Mutations in a nanobody designed against a Megasphaera transposase

The surface covered by this nanobody lies in the C-terminal half of the target, a Megasphaera transposase sequence that may represent a single domain. It comprises the end of one helix, the turn into the next, and the tail of the chain.

Target sequence: MCNLGEGIYERAMEKGMEKGIEKGIEKGVEQEKRNSERKEREAALEMLKDGLSFEQIARYMKLSVEAVADIARKNKLI

Starting nanobody: QVQLQESGGGLVQAGSSLRLACAATGSTSSIFSMGWYRQAPGKQRGMVAIIISSGSIEYADSVKGRFTISRDNAKNTVYLQMNSLKPEDTATYYCHAKERYVRGGGYDFDDYWGQGTQVTVSS

Computed backbone of the complex, before any changes:
């Protein structure tokens, strides 16, 4: 009768590892999303500094013109 | 290296129009943006309207639909047409230009300001 506990314990550890991996993936996806958004804003800012219009940048970056203008304003280009 | 001269301010009644002009002289080939800021007593200087060398324009929300910025590239002059003026538009209006120049594989920017022109809107 001693081995029932081992089976339950091993399944609990496997489920704990699965949840830990899921949480690690969720954190990795959120960090990559945040990194991507930062790189996108940095690219838009460089295009602004290069002299591209708000409309061109909005089209290339798939941002609204207002978002591009906000990037320019927050970086004191305007 | 860029000198800015504003003109066109004055005292007007609410509902009136004014047109400001700002002429840039000096090393004007590197101008990245030109436009207008304003400052009322006790307030911080705030953006009113800016035009970038690409032609893109930004307005403060409080002036959208009433003010129009335009540029004459041949004269290096920007204009601010101010319609439907309100007492809240009373301020010193400053012309601003931003110059862009190459520095170490990127760009640097310098800011230039005019002396300011007073706009007073009475009710």
């Amino acid at each position: 009768m001693c081995n029932l506990g081992e089976g339950i314990y091993e399944r609990a550890m496997e489920k704990g590892m699965e949840k830990g991996i899921e949480k690690g993936i969720e954190k990795g996806v959120e960090q990559e999303k945040r990194n991507s958004e930062r790189k996108e804003r940095e690219a838009a800012l460089e295009m602004l500094k290069d002299g591209l219009s708000f409309e061109q940048i909005a089209r290339y970056m798939k941002l609204s013109v207002e978002a591009v203008a906000d990037i320019a304003r927050k970086n004191k280009l305007i | 290296q860029v000198q800015l001269q504003e003109s066109g301010g004055g005292l007007v009644q609410a509902g009136s129009s004014l047109r400001l002009a700002c002429a840039a002289t000096g090393s004007t080939s590197s101008i990245f943006s030109m436009g207008w800021y304003r400052q009322a007593p006790g307030k911080q200087r705030g953006m009113v309207a800016i035009i970038i060398s690409s032609g893109s324009i930004e307005y403060a929300d409080s002036v959208k639909g009433r003010f129009t910025i335009s540029r004459d590239n041949a004269k290096n002059t920007v204009y601010l047409q101010m319609n439907s003026l309100k007492p809240e538009d009373t301020a010193t209006y400053y012309c601003h230009a931003k110059e862009r120049y190459v520095r170490g594989g990127g760009y640097d920017f310098d800011d230039y300001w005019g002396q300011g022109t007073q706009v007073t809107v009475s009710s």

All structures and outcomes here reflect a computed prediction of the interface, and none comes from an experiment. Numbering is sequential along each chain and follows no antibody scheme. All mutations are in the binder.

Mutant 1 has valine in place of Ile50 and leucine in place of Ile52, CDR2 residues that rest against target Ile78 and Phe54, respectively. With both, the modelled complex appears far more stable than the starting one, and this becomes the best design so far. Val50 still meets target Ile78, while Leu52 reaches both Phe54 and Ile78. The side chains remain hydrophobic, so the gain probably comes from shape.

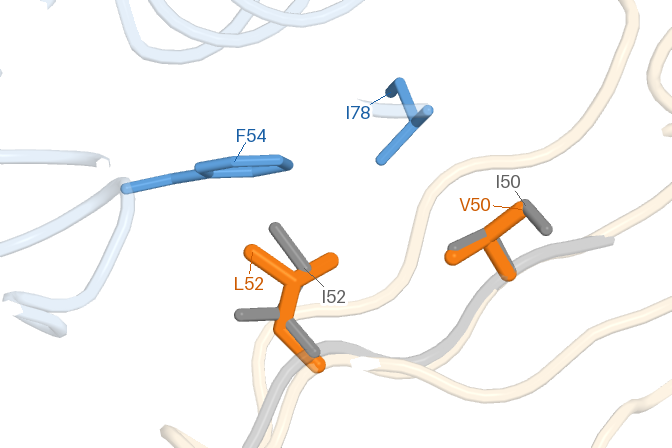
Val50 and Leu52 near target Phe54 and Ile78, with old side chains gray, new ones orange and target residues blue. Dashes in these pictures mark polar contacts in a single prediction; the discussion ignores those that don't recur across predictions.

Mutant 2 has alanine in place of Ser33 (CDR1), which grazes target Leu77, and serine in place of Arg103 (CDR3), which makes no lasting contact. Predicted recognition about equals that of the best design so far, and neither mutation is kept. Their contacts are unchanged, suggesting that both positions are peripheral.

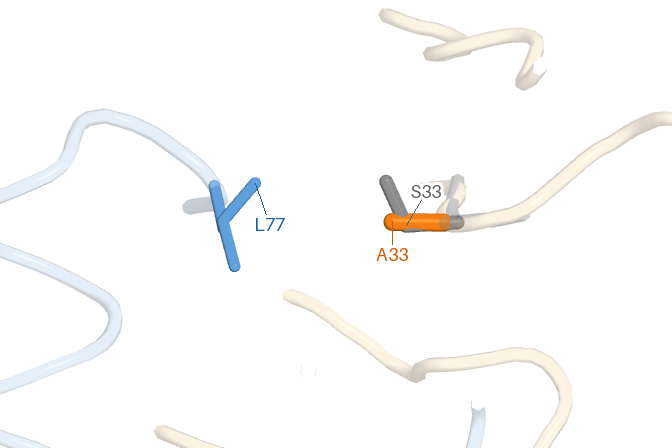
Ala33 beside target Leu77.

Mutant 3 has methionine in place of Ser54, which touches target Ser53, and glutamate in place of Ser56, which lies against target Phe54 and hydrogen-bonds to its backbone. These CDR2 mutations are expected to make binding far weaker and are dropped. No reliable binding pose emerges. Long side chains may fit poorly so close to the target's turn.

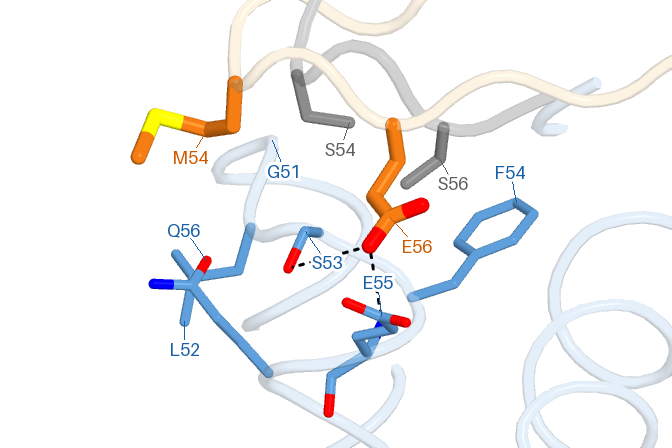
Met54 and Glu56 along target Gly51 to Gln56.

Mutant 4 has tyrosine in place of Phe32 (CDR1), which contacts target Leu48, Lys49 and Leu77, and threonine in place of Glu99 (CDR3), which has no steady partner. It is predicted to associate more readily than the best design so far, and both mutations are kept. Tyr32 stays against target Leu48 and Leu77, loses Lys49, and hydrogen-bonds to the Leu48 backbone. Its hydroxyl plausibly satisfies an exposed carbonyl at the helix end, although Thr99 may also contribute.

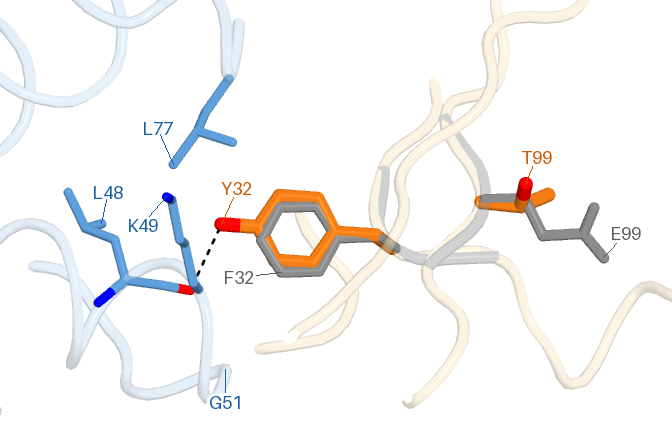
Tyr32 and Thr99 with target Leu48, Lys49, Gly51 and Leu77.

Mutant 5 has valine in place of Leu52, now touching only target Phe54, and glutamate in place of Tyr107 (CDR3), which lies over target Lys49 and Asp50 and hydrogen-bonds to the latter. The pair is predicted to leave the nanobody far less able to bind and is discarded. The pose is uncertain. Losing the tyrosine's contacts, placing an acid near target Asp50 or shortening residue 52 could each be responsible.

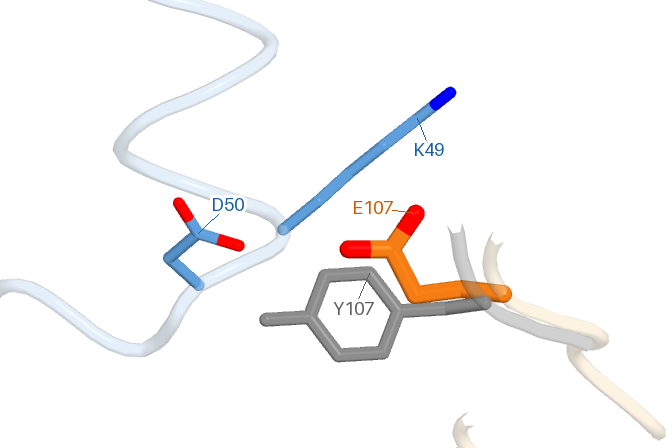
Glu107 with target Lys49 and Asp50.

Mutant 6 has asparagine in place of Leu52 and arginine in place of Tyr107, altering the same contacts with target Phe54, Lys49 and Asp50. The computed complex appears far less stable than the best design so far, which stands. No dependable pose is found. A charge complementary to target Asp50 may not replace the ring, though a polar residue beside Phe54 could also be costly.

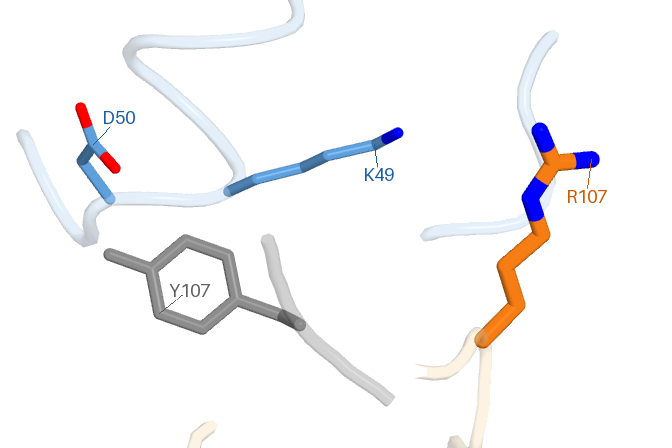
Arg107 with target Lys49 and Asp50, overlaid on the earlier pose.

Mutant 7 has isoleucine in place of Val50, which touches target Ile78, and lysine in place of Tyr107, the partner of target Lys49 and Asp50. Predicted recognition is far poorer, and neither mutation is retained. The binder cannot be placed with confidence. Lysine lacks tyrosine's flat face and hydroxyl, but added bulk at position 50 may matter too.

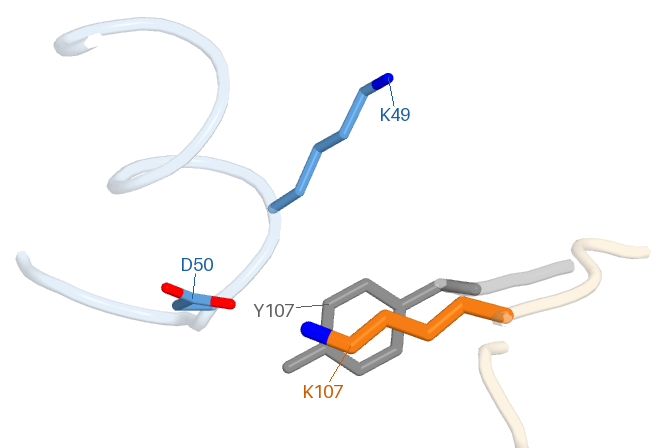
Lys107 with target Lys49 and Asp50, overlaid on the earlier pose.

Mutant 8 has glycine in place of Ser54, next to target Ser53, and leucine in place of Tyr107, over target Lys49 and Asp50. These mutations are expected to weaken binding greatly and are set aside. The pose is again unresolved. Hydrophobicity alone may be insufficient at position 107, although glycine could also loosen CDR2.

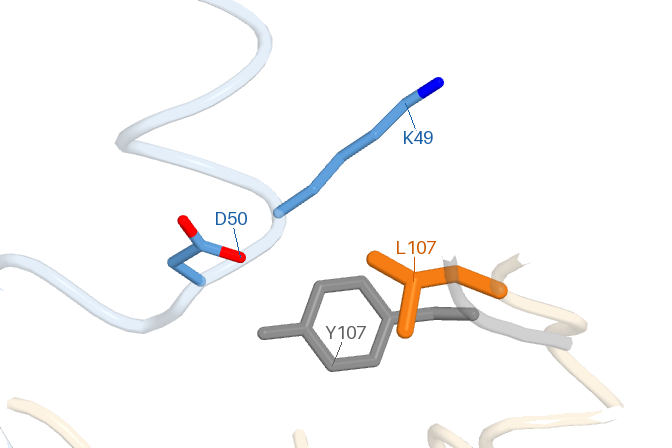
Leu107 with target Lys49 and Asp50.

Mutant 9 has valine in place of Thr28 (CDR1), which has no persistent contact, and isoleucine in place of Val50, against target Ile78. It is predicted to associate far less readily and is not kept. No clear pose results. As the only contact residue changed, position 50 is the likelier cause, perhaps through crowding. However, the starting design accommodates Ile50, and an effect of Val28 on its loop is not excluded.

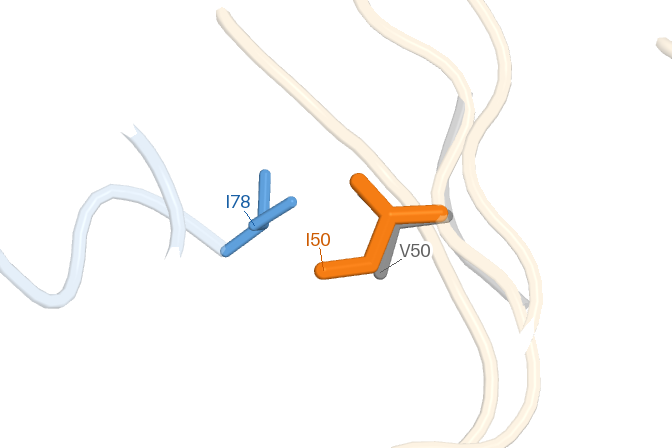
Ile50 with target Ile78, overlaid on the earlier pose.

Mutant 10 has asparagine in place of Ser54, which touches target Ser53, and alanine in place of Glu58 (CDR2), which at this stage rests on target Ile78. The pair is predicted to leave the nanobody better able to bind, and it becomes the best design so far. Asn54 keeps the Ser53 contact and hydrogen-bonds to the backbone of target Gly51 and Leu52, while Ala58 meets target Phe54. Binder framework residues Tyr37 and Met47 now contact target Ile78, with Tyr37 also bonding to its backbone. The gain may reflect the bonds to the turn, a closer seating of the tail, or both.

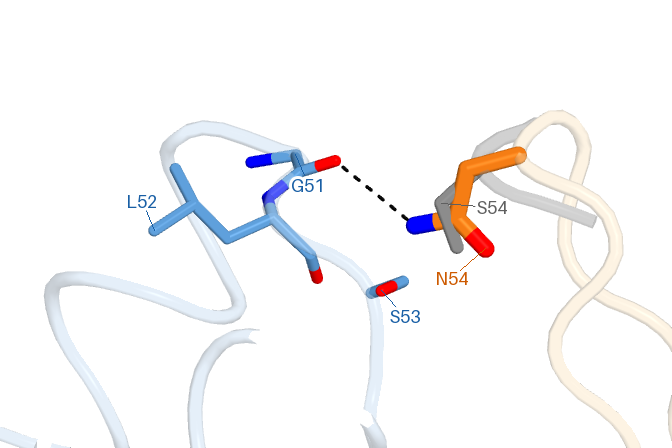
Asn54 with target Gly51, Leu52 and Ser53.

Mutant 11 has valine in place of Tyr32, which engages target Leu48 and Leu77, and tyrosine in place of Phe109 (CDR3), which contacts target Lys49 and Leu77. The modelled complex appears far less stable, and the pair is dropped. Val32 makes no steady contact, and Tyr109 retains only target Leu77. Binder Tyr37 and Met47 lose their packing against target Ile78, as does Ala58 against target Phe54, suggesting that the disturbance spreads across the interface.

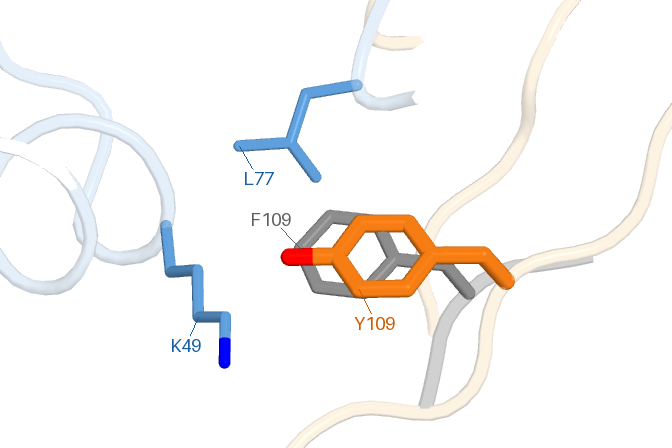
Tyr109 with target Lys49 and Leu77.

Mutant 12 has tryptophan in place of Lys98 and tyrosine in place of Arg100, both in CDR3. Lys98 hydrogen-bonds to the backbone of target Lys76 and touches Leu77, while Arg100 bonds to the backbone of target Lys49 and Asp50. Predicted recognition is far poorer than in the best design so far, which stands. No reliable pose emerges. Aromatic rings probably cannot reproduce the reach of these flexible, positively charged donors toward backbone carbonyls.

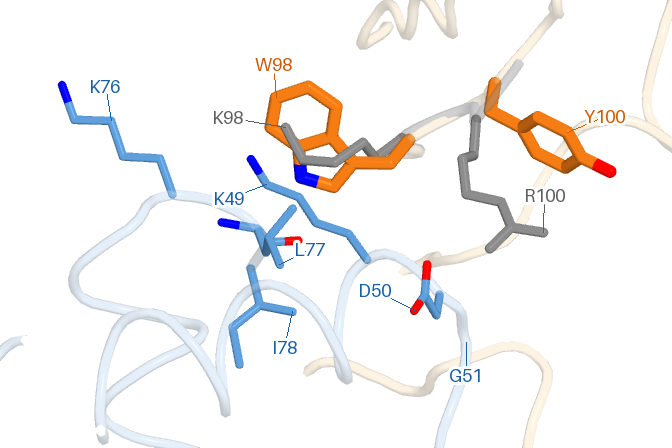
Trp98 and Tyr100 with target Lys49, Asp50, Lys76 and Leu77, overlaid on the earlier pose.

Mutant 13 has valine in place of Ile57 (CDR2), which only brushes target Phe54, and serine in place of Arg100, bonded to target Lys49 and Asp50. These mutations are expected to make binding far weaker and are discarded. The pose is uncertain, but serine seems too short to preserve arginine's backbone bonds, a likelier cause than the conservative change at position 57.

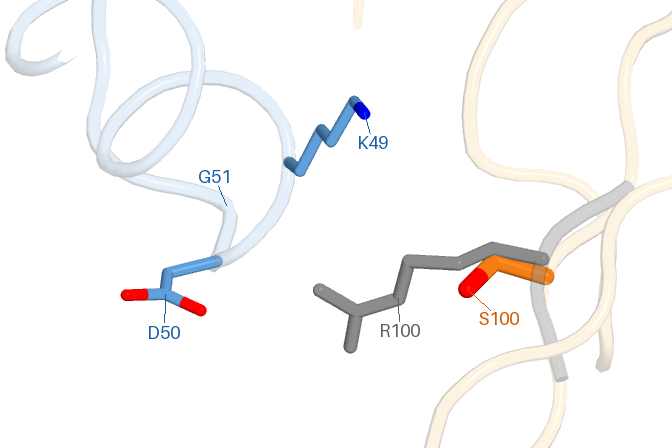
Ser100 with target Lys49, Asp50 and Gly51, overlaid on the earlier pose.

Mutant 14 has glycine in place of Tyr32, the partner of target Leu48 and Leu77, and serine in place of Ile57, at the edge of target Phe54. It is predicted to associate far less readily and is not retained. The binder finds no settled position. Removing both ring and hydroxyl from position 32 is a plausible cause, though Ser57 may contribute.

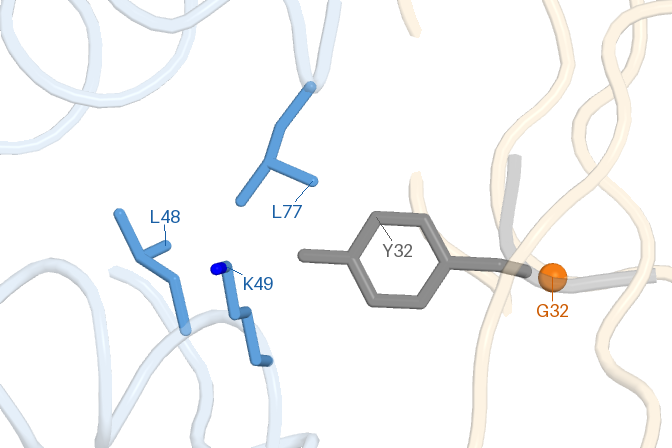
Gly32 with target Leu48, Lys49 and Leu77, overlaid on the earlier pose.

Mutant 15 has tryptophan in place of Arg100, bonded to target Lys49 and Asp50, and glutamine in place of Phe109, against target Lys49 and Leu77. The pair is predicted to leave the nanobody far less able to bind and is dropped. Without a dependable pose, lost backbone bonds and lost nonpolar packing both remain possible explanations.

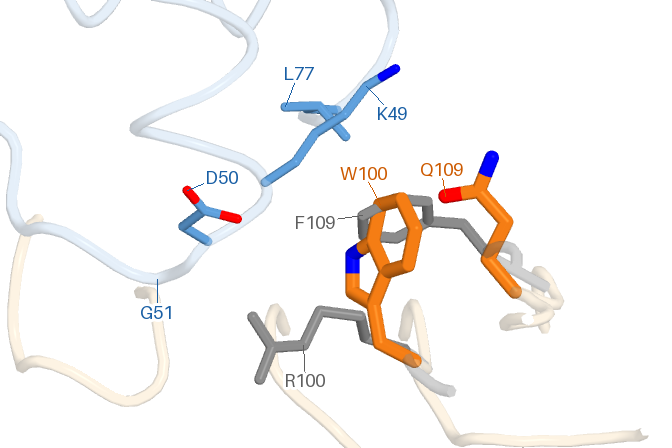
Trp100 and Gln109 with target Lys49, Asp50 and Leu77, overlaid on the earlier pose.

Mutant 16 has isoleucine in place of Val50, beside target Ile78, and glycine in place of Asn54, which engages target Gly51 to Ser53. The computed complex appears far less stable, and neither mutation is kept. Its geometry is unresolved. Glycine has no side chain to bond with the turn, and isoleucine may again fit less well against the tail.

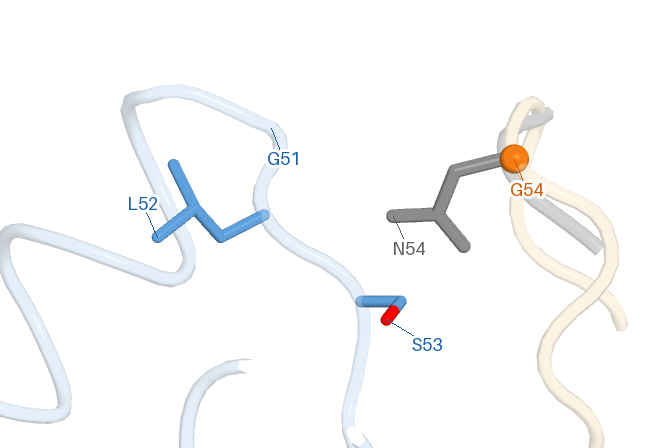
Gly54 with target Gly51, Leu52 and Ser53, overlaid on the earlier pose.

Mutant 17 has valine in place of Tyr32, against target Leu48 and Leu77, and isoleucine in place of Val50, against target Ile78. Predicted recognition is far poorer, and the pair is set aside. No clear pose forms. Each mutation has already accompanied a large predicted loss, so either or both may be responsible.

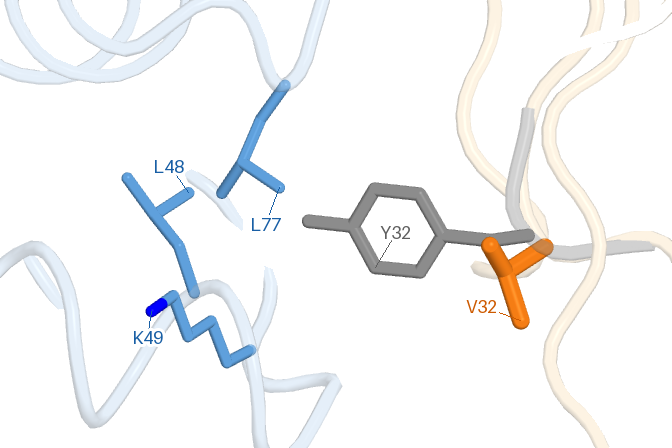
Val32 with target Leu48, Lys49 and Leu77, overlaid on the earlier pose.

Mutant 18 has leucine in place of Tyr32 and tryptophan in place of Lys98, which both touch target Leu77 and bond to the backbone of target Leu48 and Lys76, respectively. These mutations are expected to weaken binding greatly and are not kept. The binder cannot be placed reliably. Hydrophobic bulk apparently does not compensate for the original shapes and hydrogen bonds.

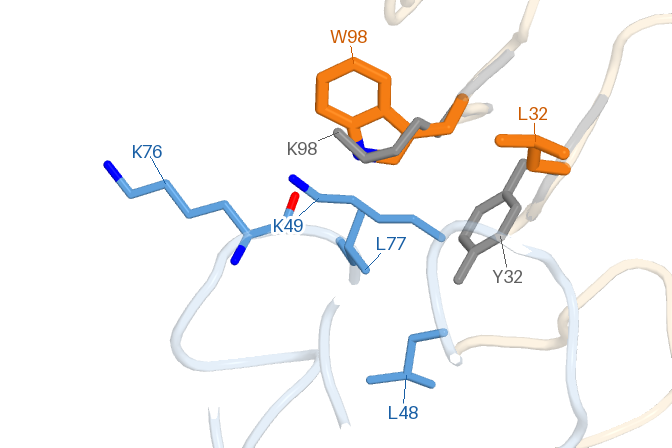
Leu32 and Trp98 with target Leu48, Lys49, Lys76 and Leu77, overlaid on the earlier pose.

The best design overall is mutant 10, which differs from the start by Tyr32, Val50, Leu52, Asn54, Ala58 and Thr99. It is predicted to bind far better than the starting nanobody, with moderate confidence in the modelled interface.

Final sequence: QVQLQESGGGLVQAGSSLRLACAATGSTSSIYSMGWYRQAPGKQRGMVAVILSNGSIAYADSVKGRFTISRDNAKNTVYLQMNSLKPEDTATYYCHAKTRYVRGGGYDFDDYWGQGTQVTVSS

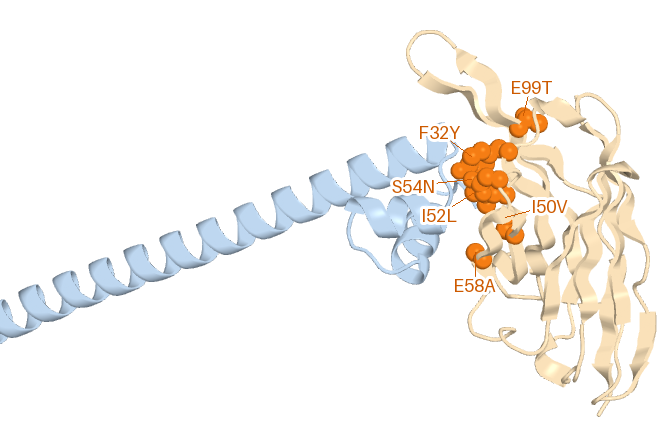
The final complex, with the target pale blue, the binder pale orange and side chains that differ from the start as orange spheres.

Against this target, the predictions favor a binder that covers exposed hydrophobic side chains and hydrogen-bonds to the backbone around them. For packing, they favor a compact valine at position 50 against target Ile78, supported by framework Tyr37 and Met47; leucine at 52 and alanine at 58 against target Phe54; and phenylalanine at 109 across target Lys49 and Leu77. For backbone bonds, they favor tyrosine at 32 and arginine at 100 at the helix end, asparagine at 54 and serine at 56 along the turn, and lysine at 98 at the tail. At position 107, tyrosine offers both a ring and a hydrogen bond to target Asp50.

The predictions disfavor nonaromatic residues at 32, charged or aliphatic residues at 107, a return to isoleucine at 50, glycine at 54, long side chains at 54 and 56, and the tested replacements of binder Lys98, Arg100 and Phe109. Because every mutant carries two mutations, each preference at a single position remains an inference.